How can a binder grip a surface that mixes positive charge, exposed backbone and oily rings? This site on threonylcarbamoyl-AMP synthase from a Myxococcales bacterium offers all three, along a loop and its flanking helices.

Target: MYLDMDPDYPEVWRMGEIARLVEKGAVGVIPTDTVYAFVCDCTSKKAIERIYGLKNLDPKKPLSMICKDISEVSRWTRGFPHNWFRTMRRCLPGPYTFIVSANQQTPRIMLKKRREIGVRIPDDLICQALLEELDRPLLCSSVRTPEDSFWNDPAKISESFGNRLDFVVDGGERFADPSTVINLTGGDAEIIRRGKGSTDLFE

Starting minibinder: MTIKEVIKEMYETGNKDYFQAFKDYAKEVKESGKYSPKEEKEIGLDAAEMISNYQYAKENGDEERIKELIK

Predicted structure:
């Protein structure tokens, strides 16, 4: 399924259709406020394994989830050290991935050998509309080219991956850097990747 | 009920359903009719922050911090 979507006026009915596919274990691609990402139900072992196959992911790297809002983050994490929740409120929605400590309710398939997850709340209306139709986060991972770059054109993503994707939401081209990655698991903030988001609050 | 009273009750009863406690509090604030939608959002974010701080302190056994949060 290839869906052409206005990024400024996402169609709720069509996002509901995508949400129902996701709930059945579908794997697809959506735009974010940075680059395009593979997404699936964060509780579906089968769907997560499909994403691992698509990306040849390092099983030791933390998986990421897209949450509806920062209040939902507490559902899947052990909370935040003093002041980091407030700092995250200033950054989110926005182009950041925060690596945080996972709690016992976080699906084990997302954790594997790690007790950490990445958390995102993209400043993107398509993402927001999809999350409004779901009762839980999406697992997400950036779509990279064979040259370890990022694809800007969702039509090329659809062509390259073919039937390995159940859906692609075309929210237009994305020409952004990837998210800025901040590790909050160690008590102090550690800048892992300097991307689209300013690092001023962490330096 | 204030957010500090919610946290105190969670501590006294051993309730670790942090997200449900947040949802229940946010619902109470909305149903009170006292606040604009913008105020409800800010109250909810403040509550989520306080519950997150409590969750972190509880999960790490920081009893001194817990007592400060419910003081």
């Amino acid at each position: 399924m290839y869906l052409d979507m206005d990024p400024d006026y996402p169609e709720v009915w069509r996002m509901g259709e995508i949400a129902r596919l996701v709930e059945k274990g579908a794997v697809g691609v959506i735009p974010t406020d940075t680059v395009y990402a593979f997404v699936c139900d964060c509780t579906s072992k089968k769907a997560i394994e499909r994403i691992y196959g698509l990306k040849n992911l390092d099983p030791k790297k933390p998986l990421s989830m897209i949450c509806k809002d920062i209040s939902e983050v507490s559902r899947w994490t052990r909370g935040f050290p003093h002041n980091w929740f407030r700092t995250m409120r200033r950054c989110l929605p926005g182009p950041y991935t925060f690596i945080v400590s996972a709690n016992q309710q976080t699906p084990r398939i997302m954790l594997k050998k790690r007790r950490e997850i990445g958390v995102r709340i993209p400043d993107d209306l398509i993402c927001q509309a999809l999350l409004e139709e779901l009762d839980r986060p999406l697992l997400c991972s950036s779509v990279r080219t064979p040259e370890d770059s990022f694809w800007n054109d969702p039509a090329k993503i659809s062509e390259s991956f073919g039937n390995r994707l159940d859906f692609v939401v075309d929210g237009g081209e994305r020409f952004a850097d990837p998210s800025t990655v901040i590790n909050l698991t160690g008590g102090d903030a550690e800048i892992i990747r300097r991307g689209k988001g300013s690092t001023d609050l962490f330096e | 009920m204030t957010i500090k009273e919610v946290i105190k009750e969670m501590y006294e009863t051993g309730n670790k359903d942090y997200f449900q406690a947040f949802k229940d509090y946010a619902k109470e604030v909305k149903e009170s009719g006292k606040y604009s939608p913008k105020e409800e959002k800010e109250i909810g974010l403040d509550a989520a922050e306080m519950i997150s701080n409590y969750q972190y302190a509880k999960e790490n056994g920081d009893e001194e911090r817990i007592k400060e949060l419910i003081k």

All structures and outcomes here are computed, and none is confirmed by experiment. Below, residues numbered 70 or higher belong to the target and the rest to the binder. Mutations lie in the binder's third helix unless stated otherwise.

Problem: N53 only grazes target F80 and H82. Would N to W at position 53 make binding worse or better?

Solution: Far worse, by prediction. No reliable bound arrangement emerges, perhaps because the indole is too bulky beside the loop.

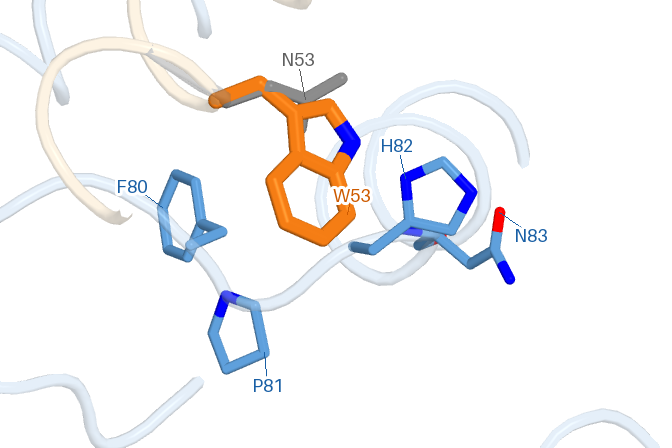
N (gray) to W (orange) at position 53, overlaid on the earlier pose by target F80 and H82 (blue). Only one of the repeated predictions is pictured each time, with dashes for its possible hydrogen bonds; only those that persist from model to model count as bonds in the text.

Problem: F22, in the second helix, touches target S71. E49 rests against F85 and forms salt bridges with R86 and R89. Does F to W at position 22 with E to Y at position 49 loosen the hold?

Solution: Yes, the predicted hold is much reduced, and the binder's placement becomes uncertain. Lost charge pairing may matter, but either mutation could be responsible.

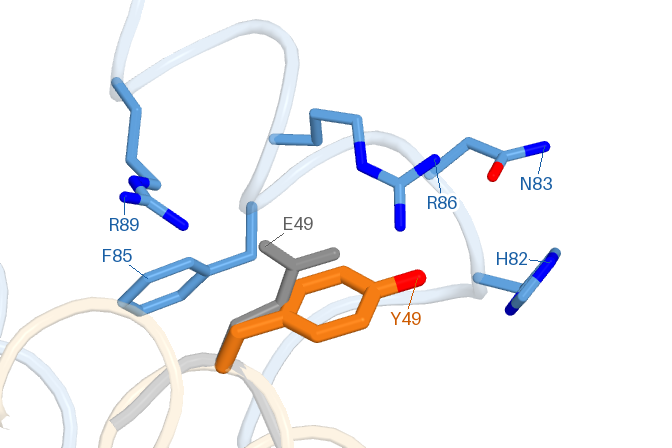
E to Y at position 49, overlaid near target F85, R86 and R89.

Problem: A48 touches target S71 and F85. With A to L at position 48, which way does binding move?

Solution: Upward, the prediction says, so L48 is kept. Leucine meets the same partners and probably fills the space better. S52 and N53 gain hydrogen bonds to the F80 backbone, while F22 loses contact with S71.

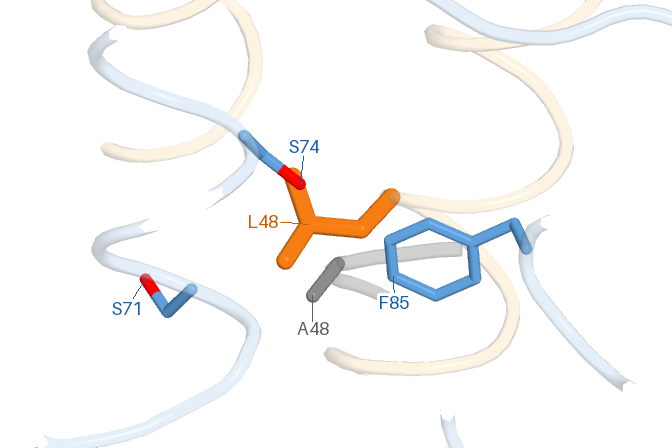
A to L at position 48, with target S71, S74 and F85.

Problem: N53 now hydrogen-bonds to the backbone of target F80 and H82. True or false: N to F at position 53 leaves binding about equal?

Solution: False; predicted binding is far worse. The ring lies against H82 but cannot make those bonds, and S52 and Q55 each lose a loop bond too. Nonpolar contact seems a poor replacement.

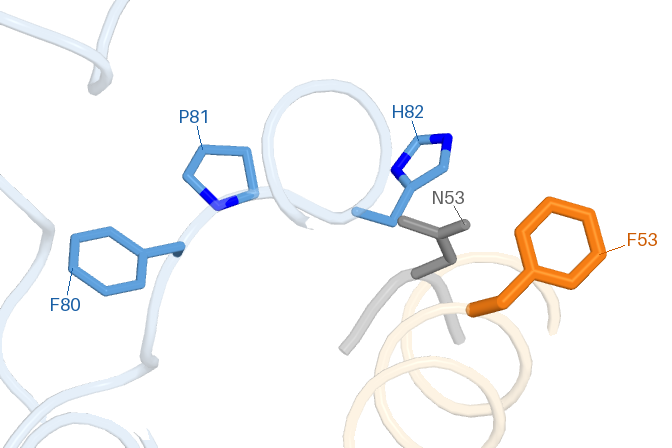
N to F at position 53, with target F80, P81 and H82.

Problem: D46 pairs with target R89, and E49 with R86 and R89. How does D to Q at position 46 with E to Y at position 49 affect the bound state?

Solution: The modelled complex is greatly destabilised, with no dependable geometry. Removing two negative charges opposite arginines is a plausible cause.

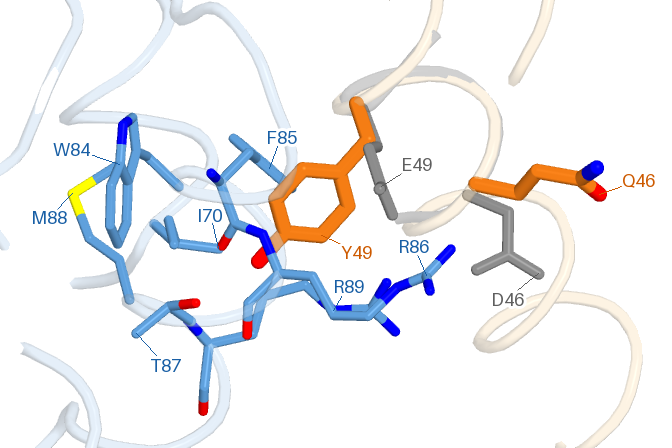
D to Q at position 46 and E to Y at position 49, overlaid near target R86 and R89.

Problem: E49 pairs with those same arginines, and E59 with target R78. Does E to G at position 49 with E to V at position 59 give a stronger or weaker binder?

Solution: A much weaker one is predicted, without a clear docking position. Both acids are gone, and glycine may also loosen the helix.

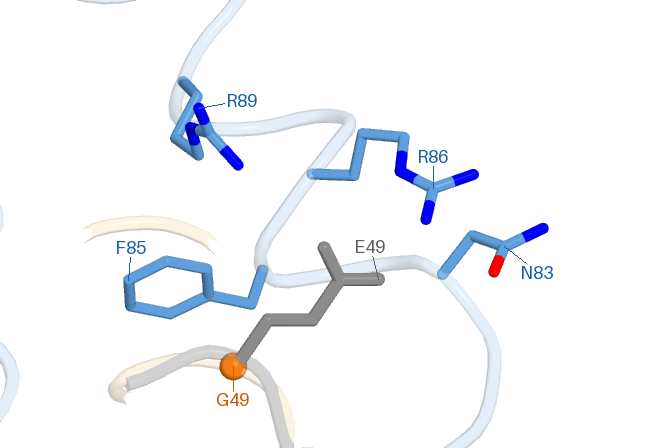
E to G at position 49, overlaid near target F85, R86 and R89.

Problem: L45 leans on target R89. Would L to V at position 45 worsen or improve binding?

Solution: Predicted binding worsens sharply, and no trustworthy pose remains. Valine may be too short to reach, and it suits helices less well.

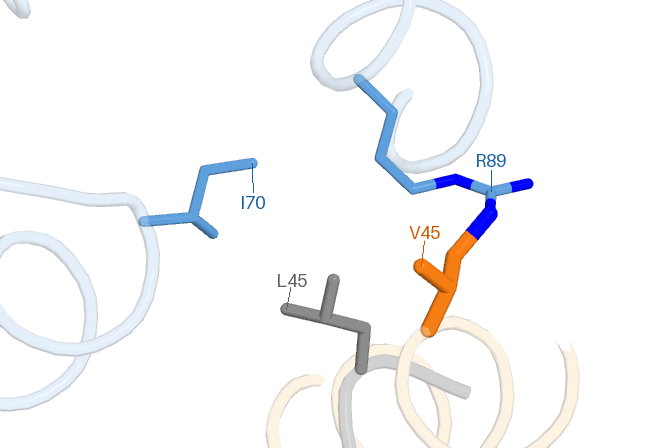
L to V at position 45, with target I70 and R89.

Problem: S52 hydrogen-bonds to the backbone of target F80. Does S to W at position 52 reduce the hold?

Solution: Yes, the computed hold drops greatly. Tryptophan touches V73, S74, F85 and the loop, and bonds to the R78 backbone. However, the bonds to F80 and from Q55 to T77 disappear, suggesting that bulk disturbs the fit along the loop.

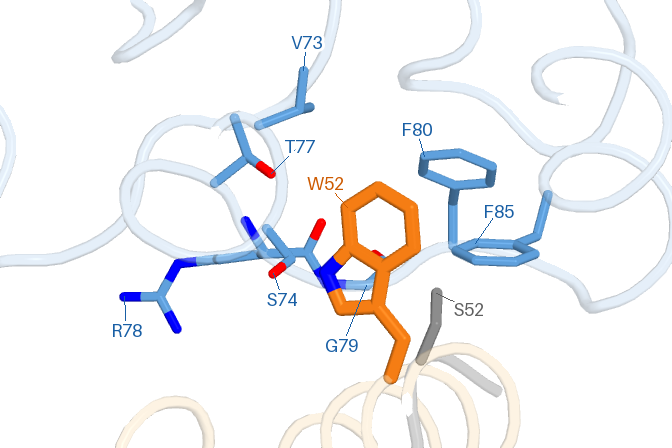
S to W at position 52, with target S74, R78, F80 and F85.

Problem: Q55 bonds to the backbone of target T77 and touches R78 and G79. Where does Q to E at position 55 send binding?

Solution: Steeply downward in the prediction, leaving the pose unresolved. Despite the nearby arginine, this spot may need a hydrogen bond donor, which glutamate's side chain lacks.

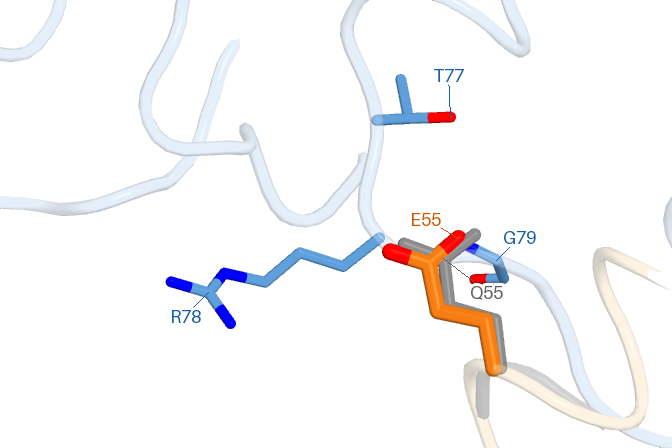
Q to E at position 55, overlaid near target T77, R78 and G79.

Problem: L48 sits against target S71 and F85. True or false: with L to F at position 48, binding matches the best design so far?

Solution: False; it is predicted to be far worse, with no convincing placement. The space that suits leucine may not accept a rigid ring.

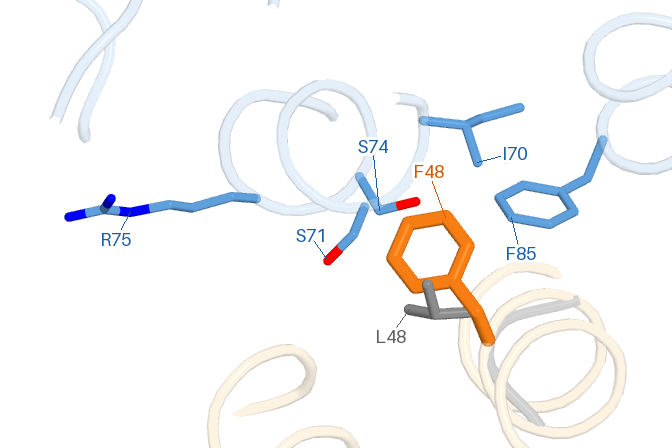
L to F at position 48, overlaid near target S71, S74 and F85.

Problem: G44 has no consistent target contact, while N53 bonds to the backbone of F80 and H82. What does G to S at position 44 with N to Q at position 53 do to the bound state?

Solution: The modelled complex is stabilised, and both mutations carry forward. S44 still lacks a steady partner, and Q53 bonds to the H82 backbone. Serine may steady the helix, or the longer amide may fit better; this step cannot separate them.

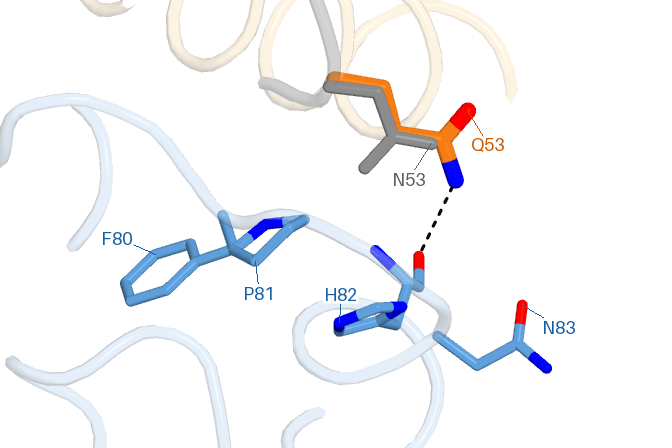
N to Q at position 53, with target F80 and H82.

Problem: E59 forms a salt bridge with target R78. Is the binder stronger or weaker after E to Y at position 59?

Solution: Weaker, as computed. Tyrosine touches R78 and hydrogen-bonds to it, which apparently does not repay the lost charge pair.

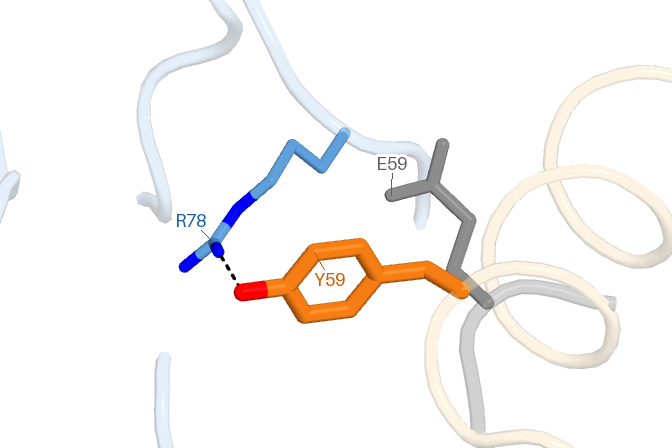
E to Y at position 59, with target R78.

Problem: F22, in the second helix, again touches target S71 in the best design so far. Would F to Y at position 22 make binding worse or better?

Solution: Better, by prediction, and Y22 stays. It keeps the S71 contact, and L45 now reaches I70. A subtle shift may help, but the contacts show no role for the added hydroxyl.

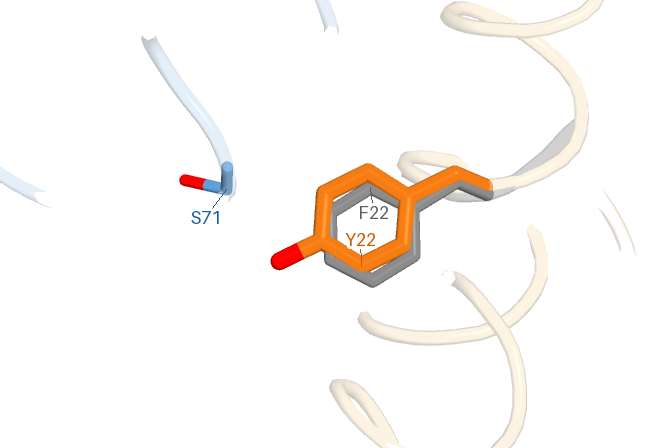
F to Y at position 22, with target S71.

Problem: E49 lies against target F85 and pairs with R86. Does E to K at position 49 weaken the hold?

Solution: Yes, the expected hold is far weaker, and the bound arrangement is unclear. Lysine's positive charge probably repels the nearby arginines.

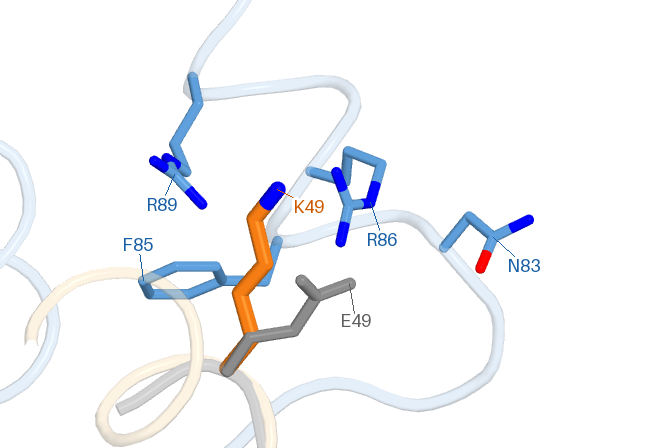
E to K at position 49, overlaid near target F85, R86 and R89.

Problem: S52 still bonds to the backbone of target F80. Which way does S to Y at position 52 move binding?

Solution: Far downward, the prediction says. Tyrosine contacts S74, F85 and the loop, bonding to T77 and the R78 backbone. Yet the F80 bonds vanish, along with those from Q53 to H82 and Q55 to T77. Like tryptophan, it seems to disrupt the loop network.

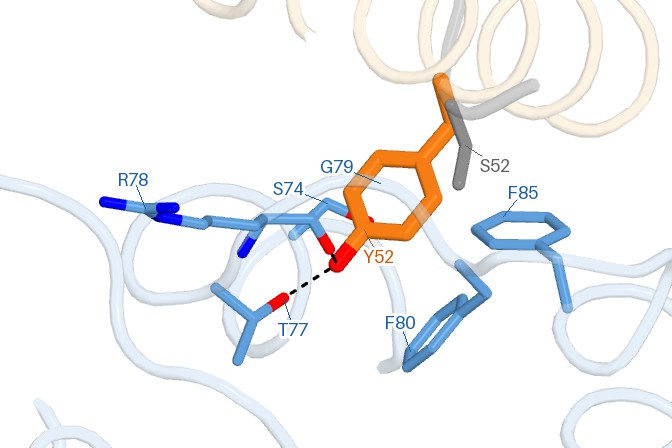
S to Y at position 52, with target T77, R78, F80 and F85.

Problem: Q55 bonds to the backbone of target T77, and E59 pairs with R78. True or false: Q to N at position 55 with E to A at position 59 leaves binding about equal?

Solution: False; modelled binding is far worse. N55 bonds to the R78 backbone instead, A59 hardly reaches R78, and Y22, L45 and Q53 lose contacts. Shorter reach and lost charge could both contribute.

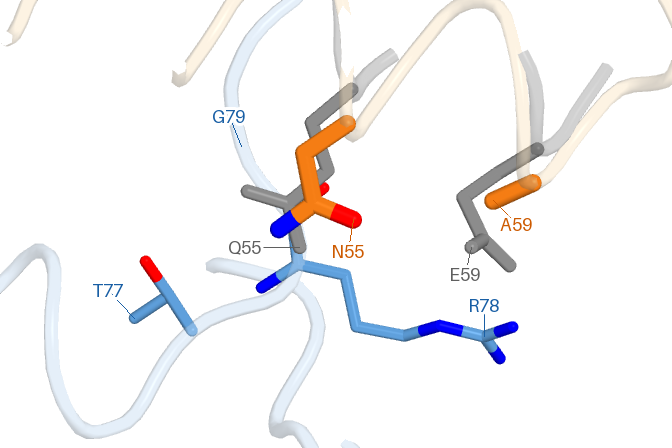
Q to N at position 55 and E to A at position 59, with target T77, R78 and G79.

The best design overall carries Y22, S44, L48 and Q53, and is predicted to bind far better than the start, with a confidently modelled interface.

Final sequence: MTIKEVIKEMYETGNKDYFQAYKDYAKEVKESGKYSPKEEKEISLDALEMISQYQYAKENGDEERIKELIK

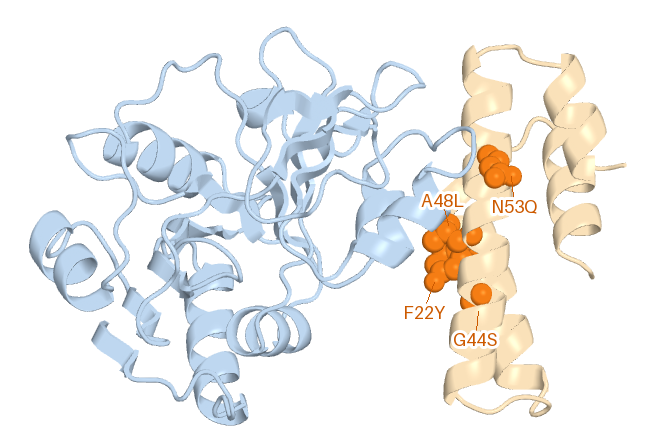
The final complex, with the target pale blue, the binder pale orange and the mutated side chains as orange spheres.

The predictions favor a helix that meets the target's arginines with acids: E42 and D46 for R89, E49 for R86, and E59 for R78. Along the loop backbone they favor a small serine at 52 and glutamines at 53 and 55, with Y56 resting on the loop. Leucines at 45 and 48 supply nonpolar contact, while F19 and Y22 cover target S71. They argue against aromatic rings at 48, 52 or 53, valine at 45, an acid at 55, and giving up the negative charge at 49 or 59. Above all, avoid gaining extra contact at the cost of hydrogen bonds to the target's loop.